A lysine on an exposed strand is the landmark of this site on a lipocalin-like domain-containing protein from Pseudomonadota. Around it lie small and hydrophobic residues, acidic side chains and short loops. The binder is a nanobody, whose three CDR loops reach this surface. All structures and binding effects described here are computational predictions, with no experimental measurement behind them.

Target sequence: MVSSPWVGRWQGPEGTYLEITGGPGTYSVTVQNLDGPRSFNAKAGTDTLVFERDGVLETIHAGSGPETGMKWLADKRDCLIVKTGEGYCRD

Starting nanobody: QVQLVESGGGLVQAGGSLRLSCAASGSISELVYAGWYRQAPGKQREVVATSLSGSPPRYADSVKGRFTISRDNDKNTVDLQMNNLKPEDTADYYCRAVILLPTGPFGDYWGQGTQVTVSS

Modelled complex:
Amino acid sequence: MVSSPWVGRWQGPEGTYLEITGGPGTYSVTVQNLDGPRSFNAKAGTDTLVFERDGVLETIHAGSGPETGMKWLADKRDCLIVKTGEGYCRD
Amino acid sequence: QVQLVESGGGLVQAGGSLRLSCAASGSISELVYAGWYRQAPGKQREVVATSLSGSPPRYADSVKGRFTISRDNDKNTVDLQMNNLKPEDTADYYCRAVILLPTGPFGDYWGQGTQVTVSS
């Protein structure tokens, strides 16, 4: 289950972050990027969270820094990835 | 083993109404997300209305106030009530669902589509 270990803040480049609170099963996802912090309701599956942002259903899955497609995160190992170019890591 | 079947499309005069229905069949733990999308000839598929569990429904600006998405979790159906239809609403309409399966993973499914034609 993806829920409890993902709770907390994950760091992206240049002050961006993804923060996950709540659970089990239903979470709040806060994404800080150029548009300021925005929060979304999210639902948990086995290996993902899903939330809706600007009419698009987004997924979050675990992966490595290289899998983010972001060179700023290429040395990281413990990351959450929304899509190529949008990832957030611990350590 | 989840299937989505749309129904309710057809030909209607401008100003009229249609109700589209999408039925999900198979082994389903929860219908987590449902959406109606449309694709007009020569255009890209666009989102029309969506329903994520625990959130208010969302609508494309072009259909706000005219279309209403609703669900029946007992029947695993999601409907789109379309009122005050305009010729620009003419499109193939597709149901999408993200479903929590009894084994615990999400499945992401699309229906085959139903055609809506709005005549002037």
């Amino acid at each position: 289950m993806v829920s409890s270990p993902w709770v907390g803040r994950w760091q992206g480049p240049e002050g961006t972050y993804l923060e996950i609170t709540g659970g089990p099963g239903t979470y709040s996802v806060t994404v800080q990027n150029l548009d300021g912090p925005r929060s979304f309701n999210a639902k948990a599956g086995t290996d993902t969270l899903v939330f809706e942002r600007d009419g698009v259903l987004e997924t979050i899955h675990a992966g490595s820094g290289p899998e983010t497609g972001m060179k700023w995160l290429a040395d990281k190992r413990d990351c959450l990835i929304v899509k190529t170019g949008e990832g957030y890591c611990r350590d | 083993q989840v299937q989505l079947v749309e129904s309710g499309g057809g030909l209607v005069q401008a100003g009229g109404s249609l109700r589209l229905s999408c039925a999900a069949s198979g082994s389903i733990s929860e219908l987590v997300y449902a959406g109606w999308y449309r694709q007009a000839p020569g255009k890209q598929r666009e989102v029309v209305a969506t329903s994520l569990s625990g959130s208010p429904p969302r609508y494309a600006d072009s259909v706000k106030g005219r279309f209403t998405i609703s669900r029946d979790n007992d029947k695993n159906t999601v409907d789109l009530q379309m009122n005050n239809l305009k010729p620009e609403d003419t499109a193939d309409y597709y149901c999408r669902a993200v479903i929590l399966l009894p084994t615990g993973p999400f499945g992401d499914y699309w229906g085959q589509g139903t055609q809506v034609t709005v005549s002037s």

Residues are numbered sequentially along each chain, not by an antibody scheme. Every mutation is in the binder, and each candidate is made from and compared with the baseline, the best design so far.

## Position 33 in CDR1

What does Tyr33Phe do to the starting design? It is predicted to be tolerated, with essentially no change in rank. Both rings rest against the target's Leu57, which suggests that the hydroxyl adds little here. The binder's Thr50 loses its close fit against the target's Glu52, and the baseline keeps Tyr33.

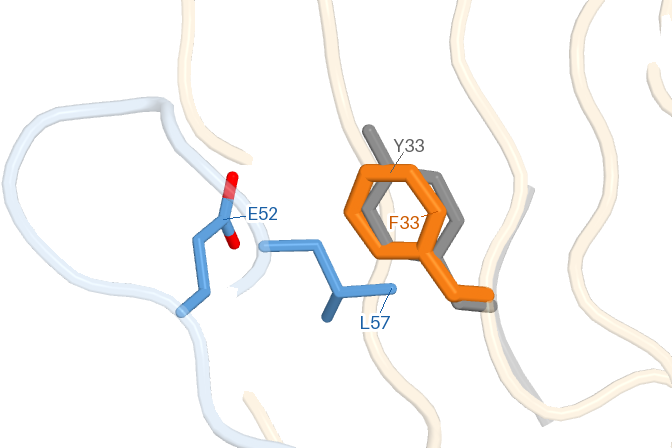
Tyr33Phe beside the target's Glu52 and Leu57, with the old side chain in gray, the new one in orange and target residues in blue. Only one of the repeated predictions is pictured each time, with dashes for its possible hydrogen bonds; the description keeps to bonds found in a majority of the models.

## Position 98 in CDR3

How does Val98Ala fare? Computed binding goes down sharply. Val98 meets the target's Leu57, and with alanine the binder cannot be placed reliably. Removing two methyl groups probably leaves a gap in this hydrophobic contact, so valine stays.

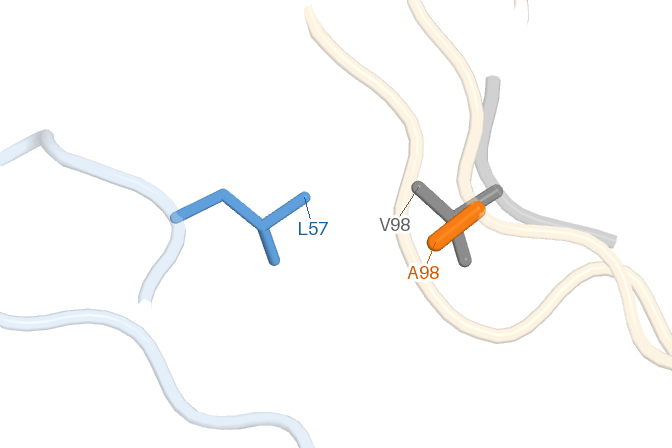
Val98Ala beside the target's Leu57.

## Positions 52 and 103

What follows from Leu52Phe/Thr103Arg? The candidate ranks far higher and becomes the baseline. In CDR2, Leu52 leans on the target's Phe51, whereas the new ring spreads across the target's Asn41, Ala42, Lys43, Val50, Phe51, Glu52 and Leu57. In CDR3, Arg103 only grazes the target's Thr46, as threonine did.

Elsewhere, the binder's Glu30 settles against the target's Lys43 and its Arg58 against the target's Asp54, while its Thr50 loses close contact with the target's Glu52. The ring looks like the main cause, but this pair alone cannot assign the credit.

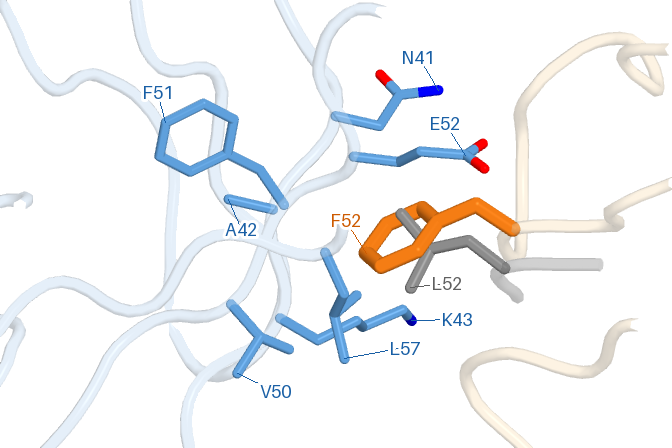
Leu52Phe among the target's Asn41, Ala42, Lys43, Val50, Phe51, Glu52 and Leu57.

## Position 52 in CDR2

What happens with Phe52Leu, leaving Arg103 in place? The candidate ranks far lower. The broad contact with the target's strands gives way to an uncertain binding arrangement. This isolates Phe52 as important to the baseline, which keeps it: Arg103 cannot sustain the gain without the ring.

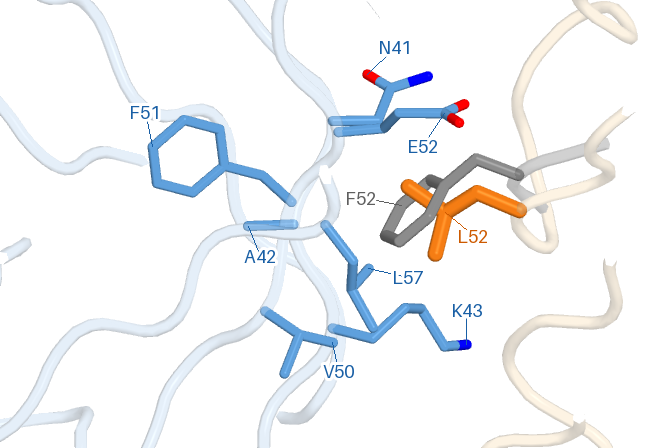
Phe52Leu among the target's Asn41, Ala42, Lys43, Val50, Phe51, Glu52 and Leu57.

## Position 104 in CDR3

What is the effect of Gly104Thr? It is predicted to be severely damaging, and glycine stays. The backbone of Gly104 hydrogen-bonds to the target's Thr46, including a bond between the two main chains. Threonine loses these bonds and barely reaches that residue. Glycine may allow a close approach or a backbone shape that a branched side chain prevents.

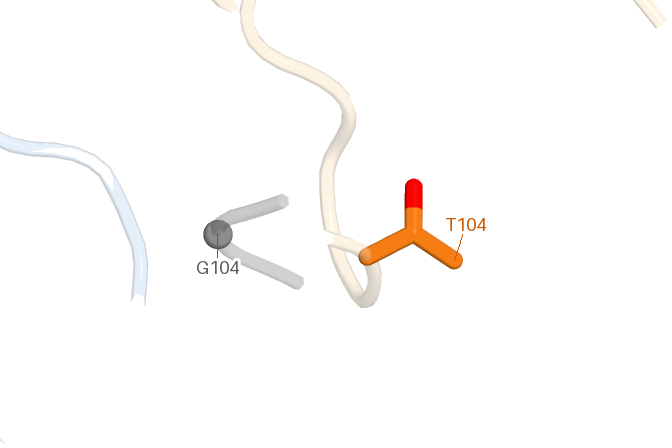
Gly104Thr, with the old binder laid onto the new pose and no target residue near enough to draw.

## Position 98 in CDR3

How does Val98Trp compare? It ranks far below the baseline. Valine's contact with the target's Leu57 is replaced by a complex that cannot be modelled with confidence. Since alanine also fares badly, the space seems to suit a side chain of about valine's size, and Val98 remains.

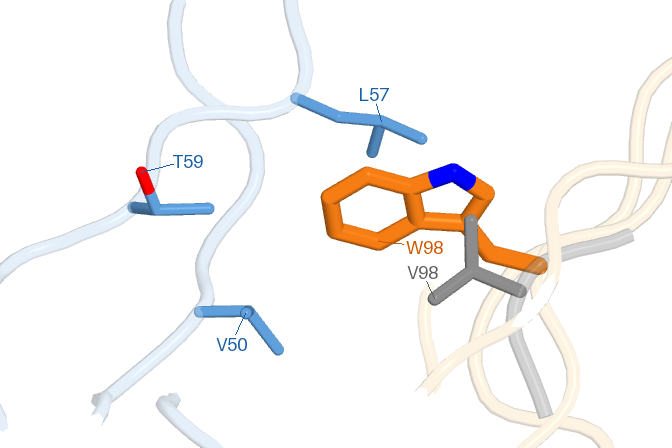
Val98Trp near the target's Val50, Leu57 and Thr59.

## Position 106 in CDR3

What does Phe106Val bring? Computed binding goes down steeply. Phe106 covers the target's Lys43, Ala44, Gly45 and Val50, while the valine variant finds no dependable placement. The small alanine and glycine probably leave room for a flat ring that valine is too short to fill. Phe106 is retained.

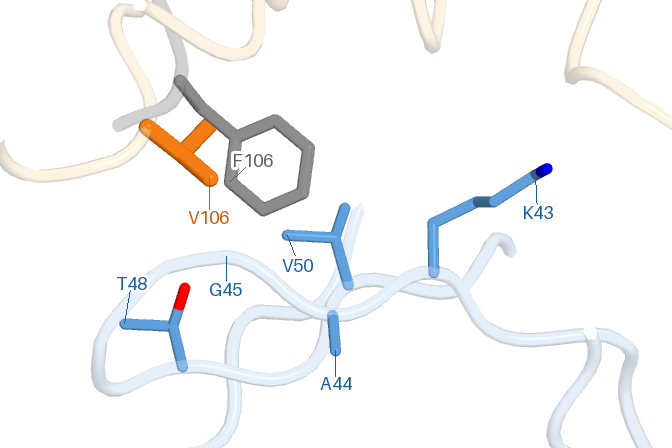
Phe106Val near the target's Lys43, Ala44, Gly45, Thr48 and Val50.

## Position 100 in CDR3

How does the design respond to Leu100Arg? The mutation is predicted to be tolerated, leaving the rank about level. Leucine brushes the target's Ala44 and Gly45, and arginine forms a hydrogen bond to the backbone of that alanine. At the edge of the interface, such a bond may do little more than replace one with water. The baseline keeps Leu100.

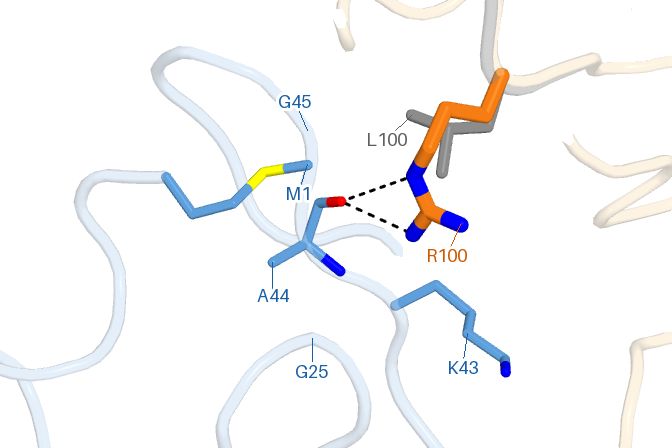
Leu100Arg near the target's Lys43, Ala44 and Gly45.

## Position 52 in CDR2

Where does Phe52Asn rank? Far lower than the baseline, which is unchanged. The ring spans the target's strands from Asn41 to Leu57, but asparagine yields no trustworthy complex. A short polar amide is probably a poor cover for the hydrophobic surface around the target's Val50 and Leu57.

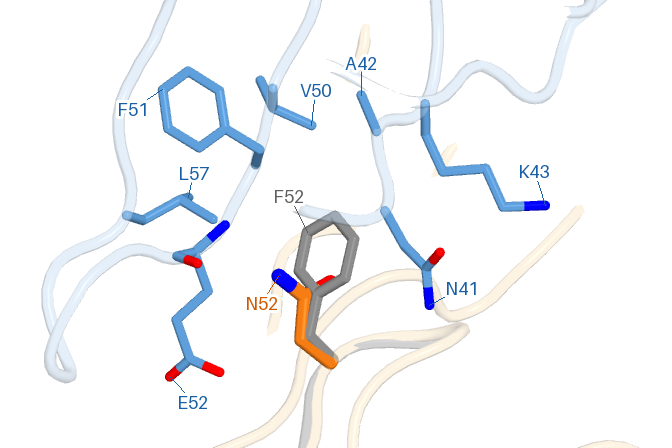
Phe52Asn laid onto the earlier design's pose, among the target's Asn41, Ala42, Lys43, Val50, Phe51, Glu52 and Leu57.

## Position 33 in CDR1

What does Tyr33Phe do in a baseline carrying Phe52 and Arg103? It is predicted to be advantageous and is carried forward. Tyrosine contacts the target's Leu57, and phenylalanine lies against the target's Glu52 as well. The same mutation was neutral earlier, so its value appears to depend on its surroundings. Perhaps the ring settles better without its hydroxyl once the binder's Phe52 shares these target residues.

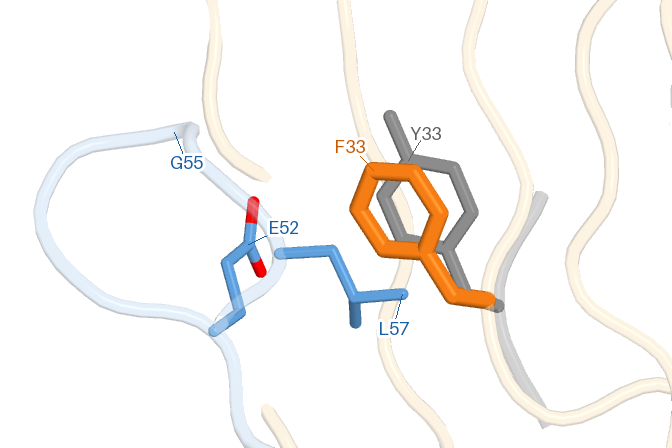
Tyr33Phe beside the target's Glu52, Gly55 and Leu57.

## Position 32 in CDR1

What comes of Val32Leu? Computed binding goes down a long way. Val32 sits against the target's Lys43, and with leucine the binder's position becomes uncertain. The longer, differently branched side chain may crowd a lysine already flanked by the binder's Glu30, Phe52 and Phe106. Valine stays.

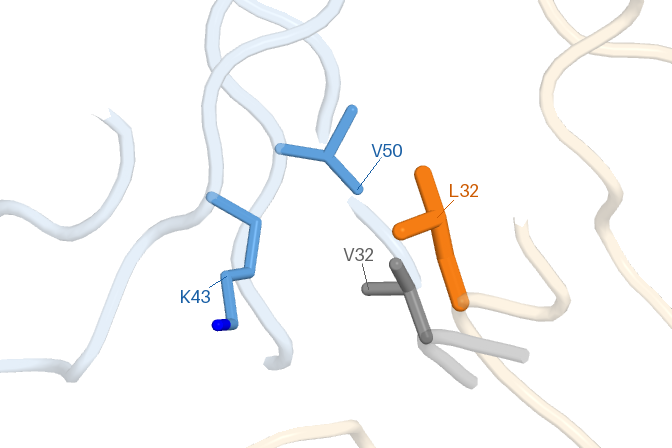
Val32Leu beside the target's Lys43 and Val50.

## Positions 33 and 96

How does Phe33Leu/Arg96Ile perform? The pair is predicted to be highly damaging, and neither mutation is kept. Phe33 contacts the target's Glu52 and Leu57, whereas Arg96, in CDR3, has no steady partner on the target. No reliable complex emerges. Losing the ring is a plausible cause, but the arginine could also support the binder's own loops, and the effects cannot be separated.

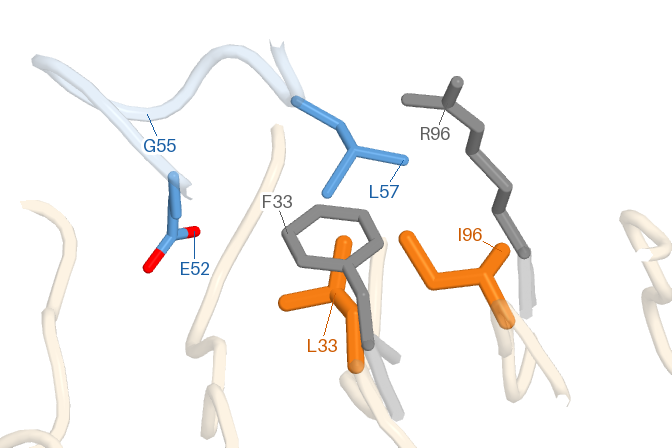
Phe33Leu/Arg96Ile near the target's Glu52, Gly55 and Leu57.

## Position 58 in CDR2

What changes with Arg58His? The candidate ranks higher and becomes the baseline. Arginine lies against the target's Asp54, and histidine reaches both that residue and the neighbouring Gly55. A compact ring may fit this loop better than a long, flexible chain, even though arginine's charge would seem the natural match for aspartate.

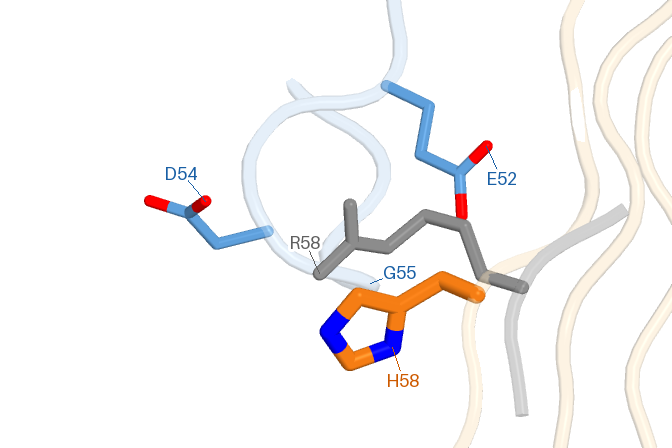
Arg58His near the target's Glu52, Asp54 and Gly55.

## Position 100 in CDR3

What is the result of Leu100Asp? Computed binding goes down, and leucine stays. Aspartate gives up the light contact with the target's Ala44 and Gly45. The binder's Gly104 loses its main-chain bond to the backbone of the target's Thr46, and its Glu30 fits less closely against the target's Lys43. A new backbone hydrogen bond from the binder's Phe52 to the target's Glu52 does not compensate. Since arginine is tolerated, the trouble may be aspartate's negative charge or short reach.

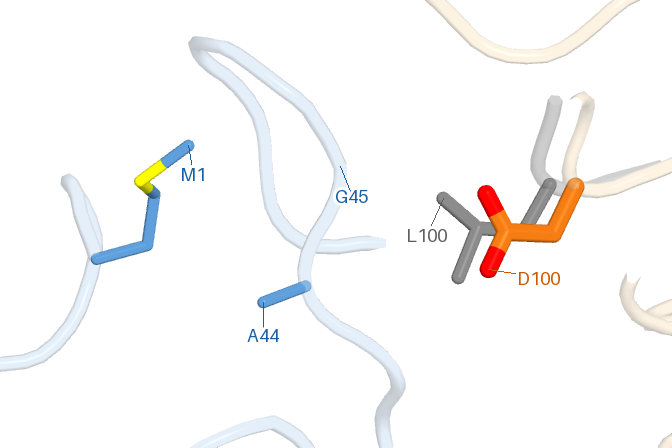
Leu100Asp near the target's Met1, Ala44 and Gly45.

## Position 33 in CDR1

What does Phe33Ile do? It ranks far lower, so Phe33 remains. The ring's firm contact with the target's Glu52 and Leu57 shrinks to a glancing one with the target's Phe51 and Leu57. The binder's Phe52 also loses its hold on the target's Lys43, Val50 and Leu57. This suggests that an aromatic residue at 33 helps seat the ring at 52.

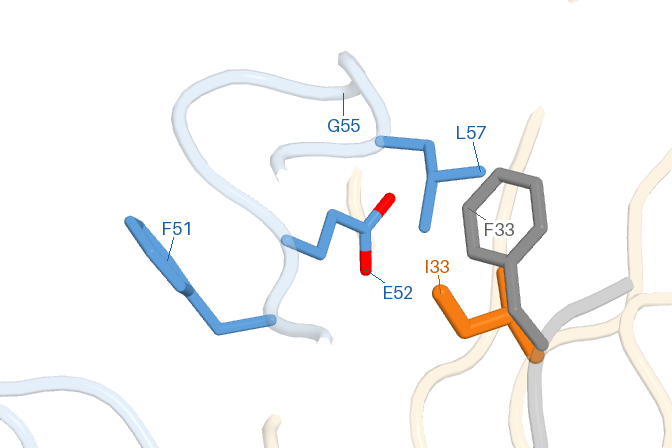
Phe33Ile near the target's Phe51, Glu52, Gly55 and Leu57.

## Position 52 in CDR2

How does Phe52Ser turn out? It is predicted to be strongly damaging and is dropped. With serine replacing the ring that covers the target's strands, the model finds no convincing way to dock the binder. Leucine, asparagine and serine differ in polarity, yet all fare badly, which points to a need for a large, flat side chain.

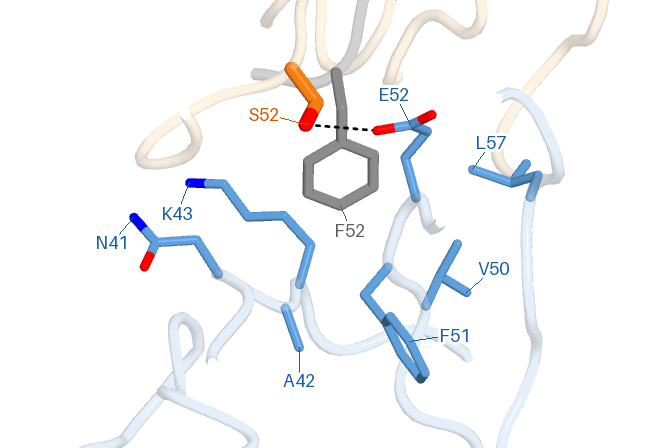
Phe52Ser among the target's Asn41, Ala42, Lys43, Val50, Phe51, Glu52 and Leu57.

## Positions 96 and 104

What happens with Arg96Ile/Gly104Pro? Computed binding goes down heavily, and the baseline stands. In that baseline, Arg96 just skims the target's Leu57 and Gly104 hydrogen-bonds to the target's Thr46. The variant has no well-defined placement. Proline restricts the backbone and lacks an amide hydrogen, so it could disrupt those bonds, but Arg96Ile may share the blame.

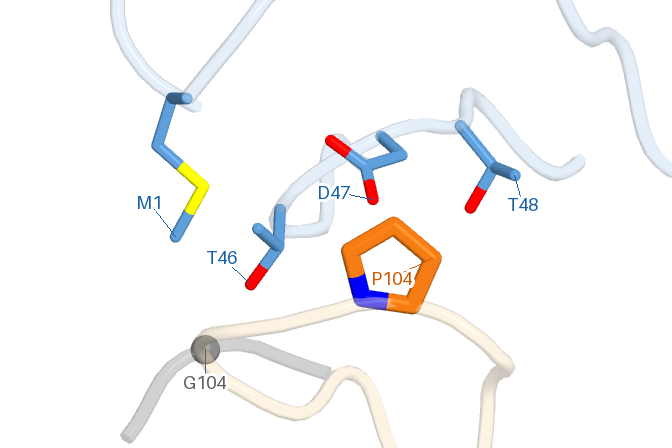
Gly104Pro laid onto the earlier design's pose, near the target's Thr46, Asp47 and Thr48.

## Position 106 in CDR3

How does Phe106Gln compare? The candidate ranks much lower and is set aside. In place of the ring's contact with the target's Lys43, Ala44, Gly45 and Val50, glutamine makes only faint contact with the target's Thr48, Val50 and Thr59. The binder's Gly104 also loses its bond to the backbone of the target's Thr46. As with valine, the missing ring is the likely cause, and it may help hold CDR3 in position.

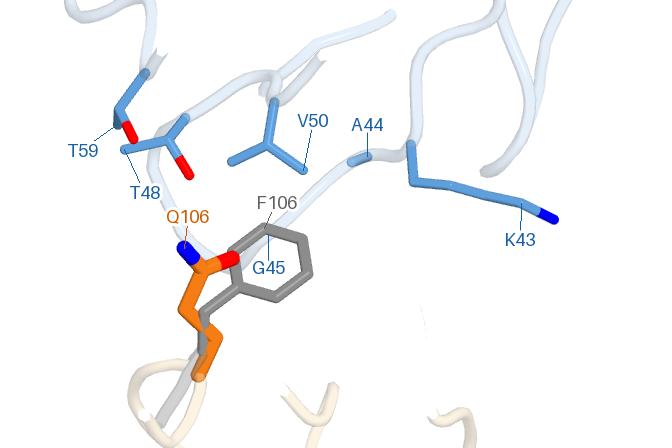
Phe106Gln near the target's Lys43, Ala44, Gly45, Thr48, Val50 and Thr59.

## What the target asks of a binder

The best design carries Tyr33Phe/Leu52Phe/Arg58His/Thr103Arg. It ranks far higher than the start, and its interface is predicted with confidence.

Final nanobody: QVQLVESGGGLVQAGGSLRLSCAASGSISELVFAGWYRQAPGKQREVVATSFSGSPPHYADSVKGRFTISRDNDKNTVDLQMNNLKPEDTADYYCRAVILLPRGPFGDYWGQGTQVTVSS

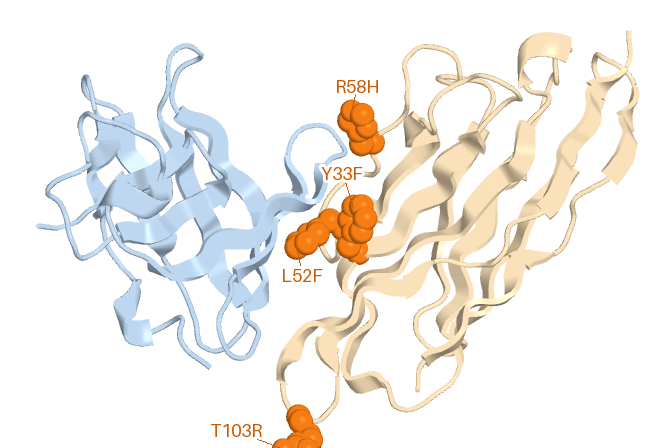
The whole final complex, with the target in pale blue, the binder in pale orange and side chains that differ from the start as orange spheres.

The predictions favor three aromatic rings on the binder. Phe52 spans the target's strands, Phe106 covers the target's Lys43 to Gly45 and Val50, and Phe33 meets the target's Glu52 and Leu57. Beside them, compact valines suit binder positions 32 and 98, against the target's Lys43 and Leu57 respectively.

At the loops, the predictions favor the binder's Gly104 for backbone bonding to the target's Thr46, and His58 over arginine against the target's Asp54 and Gly55. The modelled interface also keeps a salt bridge from the binder's Glu30 to the target's Lys43, and hydrogen bonds from its Thr50 to the target's Glu52 and from its Gly54 and Ser55 to the target's Asn41. No candidate mutates these binder residues, and the separate value of Arg103 is unknown.

The changes to avoid, by these predictions, are replacing the rings with aliphatic or polar side chains, enlarging Val32, shrinking or greatly enlarging Val98, and adding a side chain at 104. Binder position 100 accepts leucine or arginine, but aspartate is disfavored.